The binder covers a mixed surface on its target, a DUF2442 domain-containing protein from Gammaproteobacteria: a helical patch of aromatic and aliphatic side chains with charged edges, and beside it a run of acidic loops and short strands. The binder is an 86-residue helical minibinder. All structures and binding outcomes described here are computed predictions, and none has been measured.

Target sequence: MADLDAMTITNFKLVGNYTIEITFKDGKVQTINFEPVIGKGWMKQLLDQNYFNKVKLNDGGNLEWPDGQDFNPEALYEWERFEKLYIEDARRQ

Starting binder: MRLTPEQRERLRIVNPKGLRQAIRKAERDPDDPQARERVRQYIGRFYRALGGDEAELRRLLAEAKGVDPEAIRAAVDRFLEEYARQ

Here is the predicted structure of the unmutated complex.
């Protein structure tokens, strides 16, 4: 049974192109390559590596880019389950 | 209420906490165009997850907790107006 507080992000590290190592409150670590899930329009800014590298941890325990782009931390926590849905959503943007 | 299992799963990629925060920020700073754009983008995520079902979007977001219901309704109205013009 997943604890929703456990899905709060406490730290992150840029570890490669479009790739972030994410540490959650319960100690789980996910390493995610975001390139396949970067969509069009507003999200397209993430393709610029200098912009991507400006990601920050916000007060709500989630990753956020300067213009407000984010991903649901619940989905980041179980990325293996949700990556395909994000790829599909990116195509429909 | 009538969400399919697929719709429920898709909705888990949206960030409802982020939407609530974006609406509160837009209410506190109505002159910030970035705040309004963030609200529009979050509502768009819900809309796409629902398969473009306007009635279901209105129904789902009318039940949102922790946010002024009138602010949610106004944001949904703006989104749908702008979407129809694209």
């Amino acid at each position: 049974m997943a604890d929703l507080d456990a899905m709060t992000i406490t730290n992150f590290k840029l570890v490669g192109n479009y790739t972030i190592e994410i540490t959650f409150k319960d100690g789980k670590v996910q390493t995610i390559n975001f390139e396949p899930v970067i969509g069009k329009g507003w999200m397209k800014q993430l393709l610029d590596q200098n912009y991507f590298n400006k990601v920050k941890l916000n007060d709500g325990g989630n990753l956020e880019w300067p213009d407000g782009q984010d991903f649901n931390p619940e989905a980041l926590y179980e990325w293996e389950r949700f990556e395909k849905l994000y790829i599909e959503d990116a195509r429909r943007q | 209420m009538r969400l399919t299992p697929e719709q429920r799963e898709r909705l888990r990629i949206v960030n409802p906490k982020g939407l609530r925060q974006a609406i509160r920020k837009a209410e506190r700073d109505p002159d910030d165009p970035q705040a309004r754009e963030r609200v529009r983008q979050y509502i768009g995520r819900f809309y796409r997850a629902l398969g473009g079902d306007e009635a279901e979007l209105r129904r789902l977001l009318a039940e949102a907790k922790g946010v002024d219901p009138e602010a949610i309704r106004a944001a949904v109205d703006r989104f749908l107006e702008e979407y129809a013009r694209q």

At the start, binder Ile13 in helix 1 lies against target Phe82, Leu85 and Tyr86. The following loop meets target Asp70 and Asn72, while helix 3 offers arginines to target Glu64, Asp70 and Asp89. Each trial is compared with the baseline, the best design so far, and its substitutions carry forward only if the result improves on it.

## Trial 1: Ala84

Ala84→His leaves the binder about as likely to bind, by the model. The position is in helix 5, where neither the methyl group nor the imidazole keeps any contact with the target. The starting design remains the baseline.

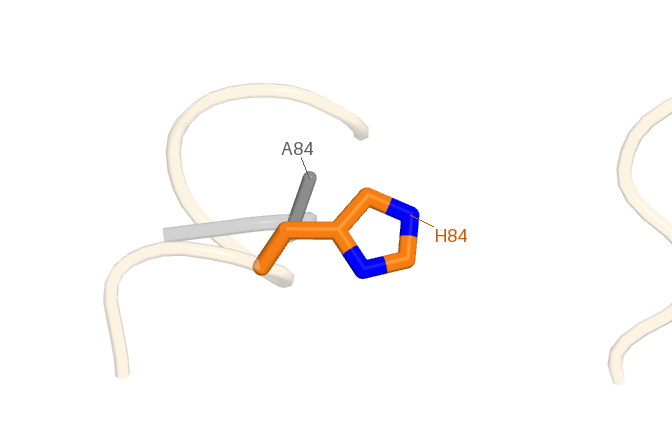
Ala84→His, with the old side chain gray and the new one orange; target residues, blue in close-ups, are too distant to appear here. These views use one predicted model apiece and draw its polar contacts as dashes; only those that persist from model to model count as bonds in the text.

## Trial 2: Val14

With Val14→Ser, the model finds binding less likely. Valine, in the loop after helix 1, makes a backbone hydrogen bond to target Asn72, which serine only grazes. Serine has the same backbone atoms, so the branched side chain may be what holds the loop in a suitable shape. Valine stays.

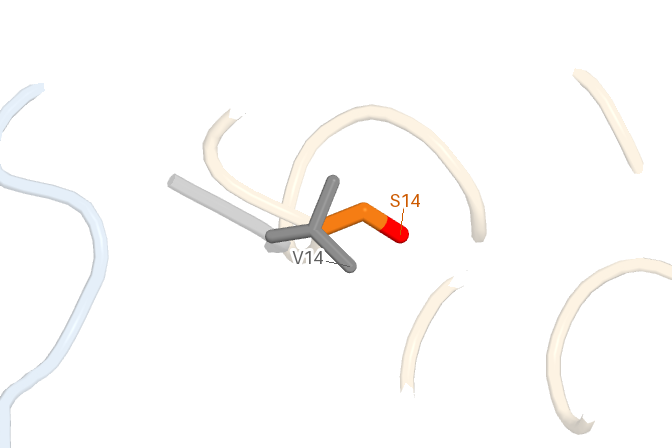
Val14→Ser, with no target residue near enough to draw.

## Trial 3: Lys17

Lys17→Arg makes no real difference to the modelled likelihood of binding. In helix 2, lysine donates a hydrogen bond to the backbone of target Gly60, whereas arginine merely brushes target Leu4. That bond appears to contribute little, and the baseline stands.

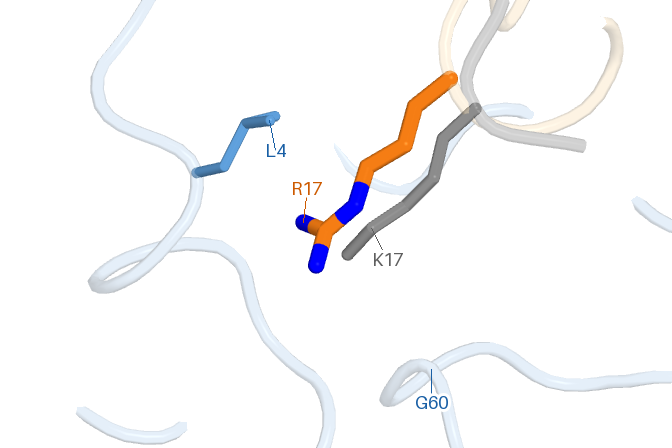
Lys17→Arg with target Leu4 and Gly60.

## Trial 4: Phe46

Phe46→Tyr is more likely to bind, by the model, and becomes the baseline. Neither ring at this helix 3 position steadily touches the target, and elsewhere binder Ile13 loses its contact with target Phe82. The contacts do not explain the gain; the added hydroxyl may act within the binder itself.

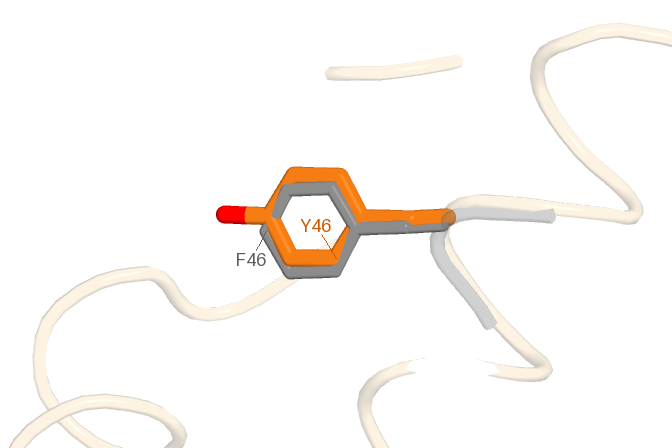
Phe46→Tyr, with no target residue in drawing range.

## Trial 5: Glu9, Arg38, Gln41

Together, Glu9→Pro, Arg38→Met and Gln41→Phe make binding less likely in the model. The binder sits differently, and the salt bridges from its Glu9 to target Arg81 and its Arg38 to target Glu64 are gone. Phe41 keeps the contact with target Trp42 and adds target Met43. Lost charge pairs or proline's strain on helix 1 could be responsible. None of the substitutions is kept.

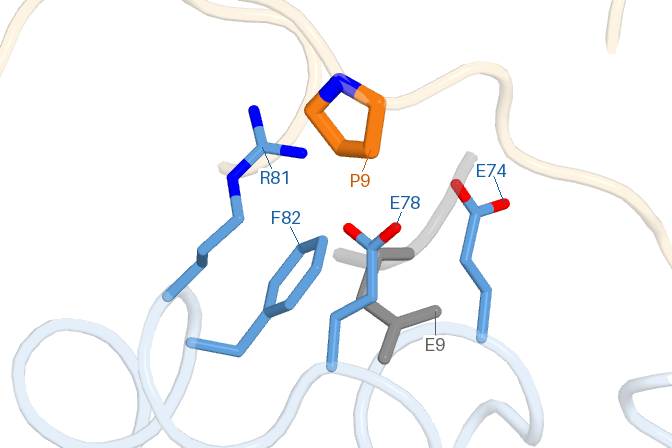
Glu9→Pro near target Glu74, Glu78, Arg81 and Phe82, with the old binder laid onto the new pose.

## Trial 6: Asn15, Gln34, Glu37

The model rates Asn15→His, Gln34→Arg and Glu37→Lys as less likely to bind, so the baseline holds. In helix 3, Arg34 and Lys37 gain salt bridges to target Glu64 and Asp67, respectively. However, His15 in the loop lacks asparagine's hydrogen bond to target Asp70, and helix 1 loses contacts with target Asn72, Arg81 and Phe82. The extra charge pairs seem not to repay these losses.

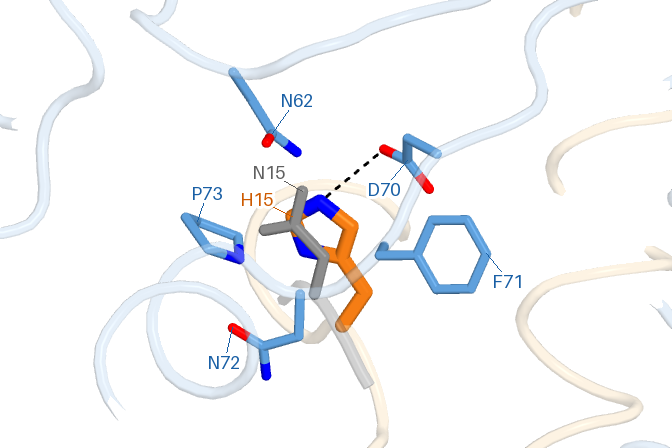
Asn15→His with target Asn62, Asp70, Asn72 and Pro73.

## Trial 7: Ile13, Gln41, Gly44

Ile13→Ala, Gln41→Tyr and Gly44→Val give a design far less likely to bind, by the model, and it is dropped. It cannot be placed reliably, so its new contacts are unknown. Alanine removes most of the side chain that rests on target Leu85, Tyr86 and Asp89. This is a plausible cause, although the added bulk in helix 3 may also matter.

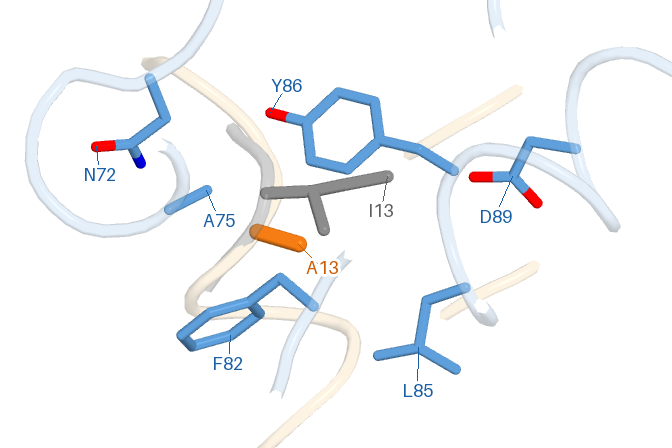
Ile13→Ala with target Phe82, Leu85, Tyr86 and Asp89.

## Trial 8: Glu9, Ile13, Lys17

After Glu9→Tyr, Ile13→Leu and Lys17→Glu, binding is predicted to be more likely, and all three enter the baseline. Tyr9 trades the salt bridge with target Arg81 for a hydrogen bond to its backbone, and lies against target Phe82 and Leu85. Leu13 preserves the packing against target Leu85, Tyr86 and Asp89, while Glu17 has no lasting target contact.

Binder Arg10 also reaches target Leu85, and the backbone hydrogen bond of binder Arg12 moves from target Asn72 to Tyr86. Helix 1 may fit the hydrophobic patch better, but no single substitution can be credited.

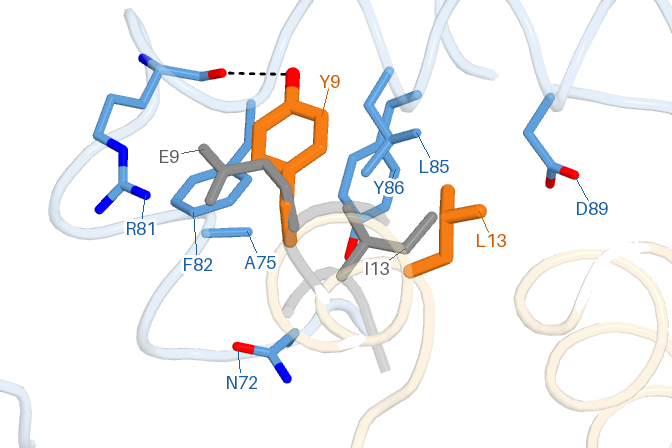
Ile13→Leu and Glu9→Tyr with target Arg81, Phe82, Leu85, Tyr86 and Asp89.

## Trial 9: Val14, Asn15, Pro16

Combining Val14→Leu, Asn15→Asp and Pro16→Val makes the binder far less likely to bind in the model, which finds no dependable placement. In the baseline, this turn into helix 2 hydrogen-bonds to target Asn72 through Val14 and to target Asp70 through Asn15. Aspartate would put a negative charge beside that acid, and the flanking substitutions could reshape the turn. The set is discarded.

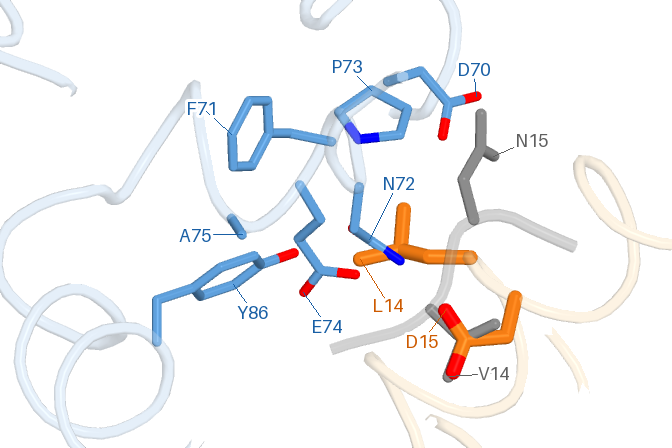
Asn15→Asp and Val14→Leu, laid onto the earlier design's pose, with target Asp70, Asn72 and Pro73.

## Trial 10: Pro16

Pro16→Leu alone is far less likely to bind, by the model, and is not kept. Proline only skims target Asn72, yet the leucine variant has no trustworthy position on the target. Proline restricts the backbone and suits the start of a helix, so its role is probably to shape the junction between the contact loop and helix 2.

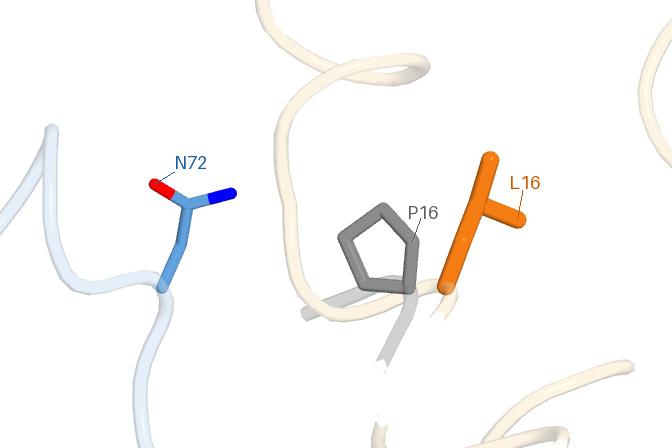
Pro16→Leu, laid onto the earlier design's pose, with target Asn72.

## Trial 11: Tyr9, Arg10, Arg12

With Tyr9→Phe, Arg10→Lys and Arg12→Thr, predicted binding is far less likely, and the baseline is unchanged. No reliable complex emerges. In the baseline, Arg12 pairs with target Glu74 and lies along target Asn72 and Phe82, a reach that threonine is unlikely to match. Phe9 also lacks tyrosine's hydroxyl, and Lys10 replaces a residue touching target Leu85. Which of these helix 1 changes matters most is unresolved.

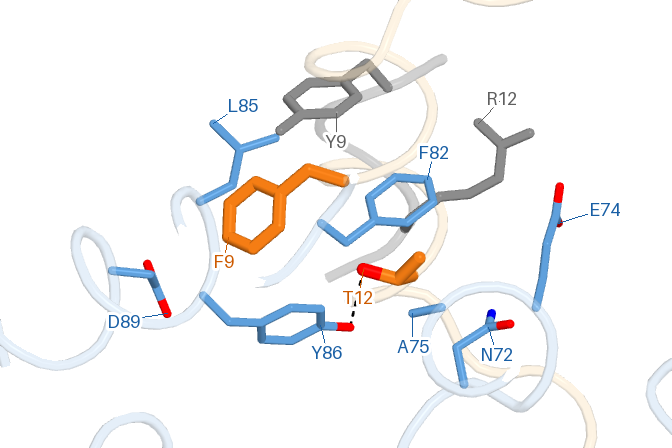
Arg12→Thr and Tyr9→Phe with target Asn72, Glu74, Phe82 and Leu85.

## Trial 12: Gln21

The model finds Gln21→Arg more likely to bind, and it joins the baseline. From helix 2, glutamine scarcely reaches target Glu64. The longer, positive arginine rests against target Asn58 and forms a salt bridge with target Asp59. The gain belongs to this substitution alone, and probably comes from matching an acidic edge of the site.

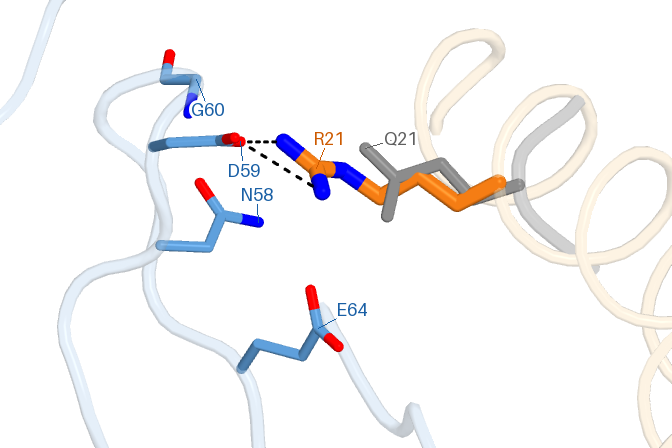
Gln21→Arg with target Asn58, Asp59, Gly60 and Glu64.

## Trial 13: Ala74

Binding is about equally likely with Ala74→Arg, by the model. Neither residue at this helix 5 position holds a contact with the target, so the added positive charge has no partner there. Alanine is retained.

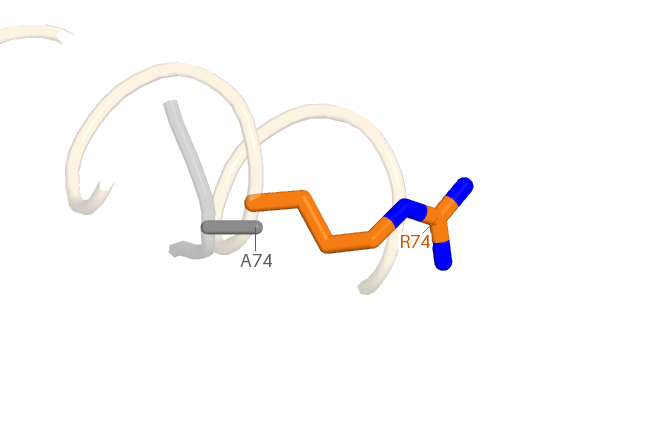
Ala74→Arg, with no target residue close enough to show.

## Trial 14: Leu11, Leu13, Arg45

Leu11→Arg, Leu13→Arg and Arg45→Asn leave the design far less likely to bind in the model, and are set aside. Its placement is too uncertain to read contacts from. Arg13 would bring a charge into the packing against target Leu85 and Tyr86, which may be costly even with target Asp89 nearby. Binder Leu11 hardly meets the target but could support the fold, and Asn45 shortens a side chain that touches target Met43.

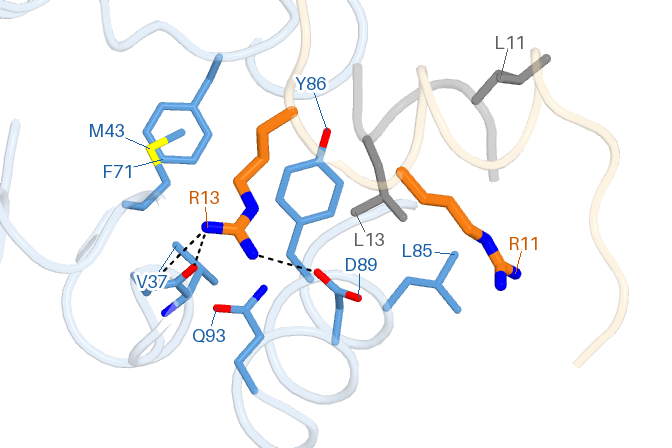
Leu13→Arg and Leu11→Arg with target Met43, Phe71, Leu85, Tyr86 and Asp89.

## Trial 15: Leu13, Arg38, Arg48

A variant with Leu13→Tyr, Arg38→Asn and Arg48→Lys is predicted to be far less likely to bind and is not adopted. Tyr13 still lies against target Leu85 and Tyr86 and hydrogen-bonds to target Asp89. In helix 3, Asn38 bonds to the backbone of target Asp67 but loses the salt bridge to target Glu64 and the packing against target Trp42 and Gly68. Lys48, though positive, does not keep the bridge to target Asp89. Arginine's reach may matter at both sites, though a cost from the larger Tyr13 cannot be excluded.

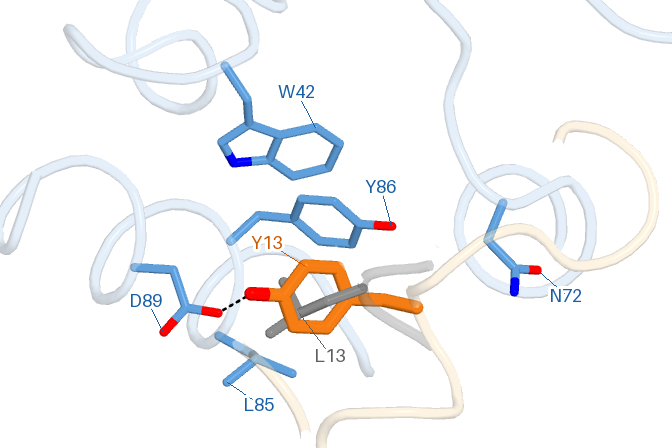
Leu13→Tyr with target Trp42, Asn72, Leu85, Tyr86 and Asp89.

## Trial 16: Tyr9, Gly44, Arg45

Tyr9→Glu, Gly44→Val and Arg45→Gln make binding more likely, by the model, and form the new baseline. Glu9 recovers its salt bridge with target Arg81 while giving up tyrosine's packing. Binder Leu13 now touches target Phe82, and the backbone hydrogen bond of binder Arg12 returns to target Asn72.

Val44 has no stable target contact and Gln45 only brushes target Trp42, so any benefit from them may be indirect. The contributions cannot be separated, but Val44, also present in trial 7, is evidently tolerated in this setting.

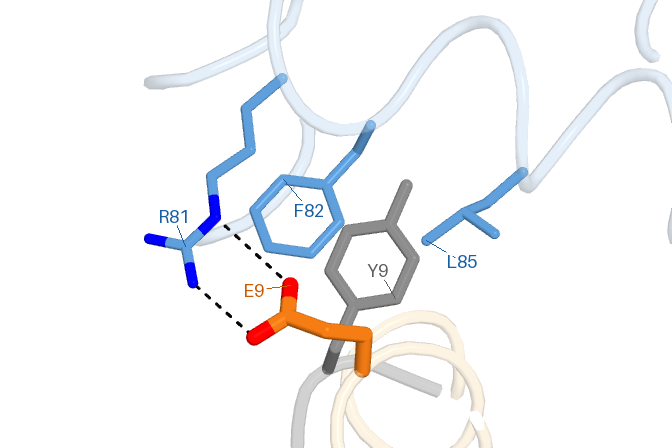
Tyr9→Glu with target Arg81, Phe82 and Leu85.

## Trial 17: Glu82

Glu82→His makes the binder less likely to bind in the model, so glutamate stays. This helix 5 position has no persistent target contact before or after, and binder Gln34 even gains a hydrogen bond to target Asp67. The interface offers no explanation for the decline.

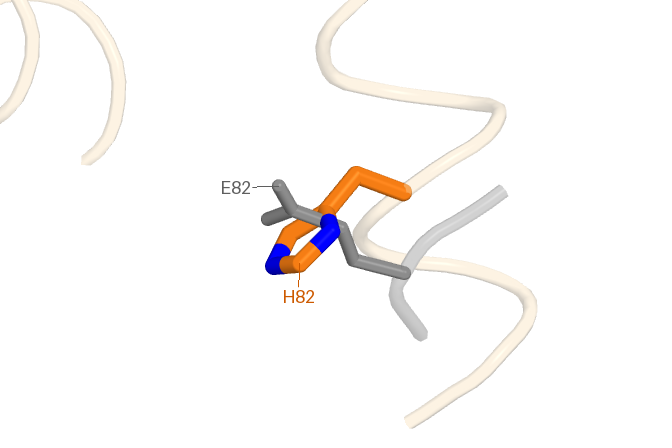
Glu82→His, with no target residue near enough to appear.

## Trial 18: Ala84

On the current baseline, Ala84→His again leaves the predicted likelihood of binding essentially level. As in trial 1, neither side chain engages the target from helix 5, and the substitution is not carried forward.

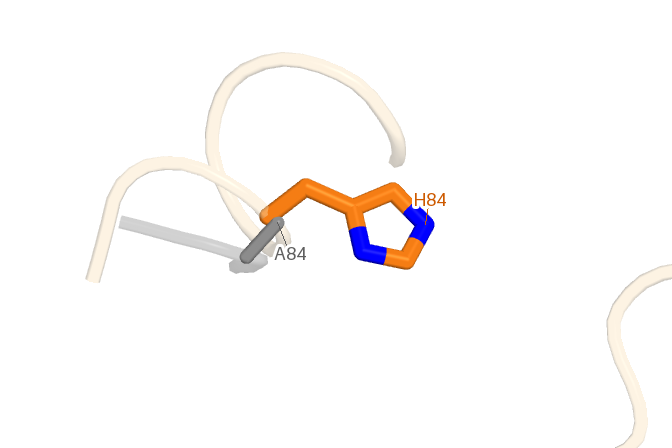
Ala84→His, with the target too distant to draw.

## Trial 19: Arg10, Glu17, Arg38

With Arg10→Lys, Glu17→Asp and Arg38→Ser, the model judges binding less likely, and the baseline stands. Lys10 avoids arginine's close approach to the like-charged target Arg92, and Asp17 grazes target Asn62 just as glutamate does. Ser38 keeps a hydrogen bond to the backbone of target Asp67 but loses the Glu64 salt bridge and the Gly68 contact. Binder Arg21 also leaves target Asn58 and Asp59 for Asp70. Poorer pairing along the acidic surface is a plausible cause.

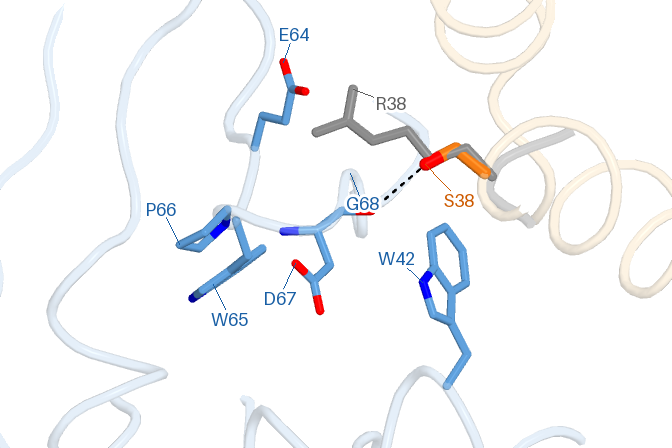
Arg38→Ser with target Trp42, Glu64, Asp67 and Gly68.

## The resulting design

The best design is the one from trial 16, which by the model is far more likely to bind than the start and has a confidently predicted interface. It carries Ile13→Leu, Lys17→Glu, Gln21→Arg, Gly44→Val, Arg45→Gln and Phe46→Tyr, with position 9 back at its original glutamate.

Final binder: MRLTPEQRERLRLVNPEGLRRAIRKAERDPDDPQARERVRQYIVQYYRALGGDEAELRRLLAEAKGVDPEAIRAAVDRFLEEYARQ

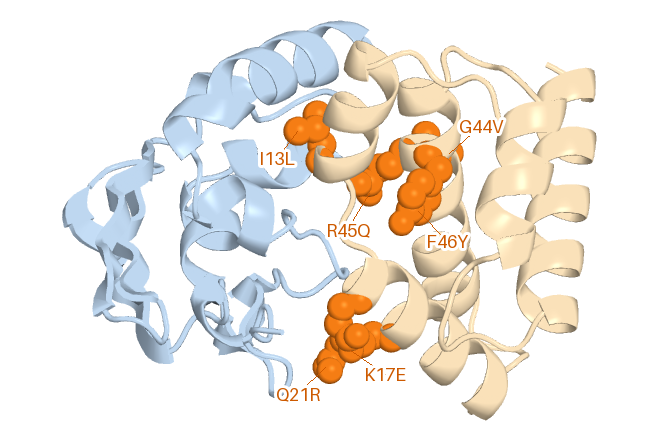
The whole final complex, with the target pale blue, the binder pale orange and side chains that differ from the start as orange spheres.

## What this target wants

On the helical patch, the predictions favor a medium-sized aliphatic side chain, leucine or isoleucine, at binder position 13, against target Phe82, Leu85 and Tyr86. Alanine, arginine and tyrosine there all appear in much poorer designs, though always with other substitutions. Binder Arg12 adds packing beside it, and position 9 can be glutamate, pairing with target Arg81, or tyrosine, covering the patch.

At target Asp70 and Asn72, they favor keeping the binder's Val14, Asn15 and Pro16: a branched residue, a neutral hydrogen-bonding amide and a rigid helix start. Single substitutions support Val14 and Pro16 directly. Nearby, binder Tyr42 hydrogen-bonds to target Asp70, and binder Gln41 rests on target Trp42.

For the surrounding acids, they favor arginines within reach of a partner: position 21 for target Asp59 and Glu64, position 38 for Glu64, and position 48 for Asp89. Only Arg21 is tested alone, but every design that replaces Arg38 fares worse. Binder Tyr46 is also favored, for reasons the contacts do not reveal.

The predictions argue against reshaping the loop, shrinking or charging position 13, and shortening the arginines at positions 12, 38 and 48. They show no gain from the substitutions tried in helix 5, where even a change away from the interface can make binding less likely.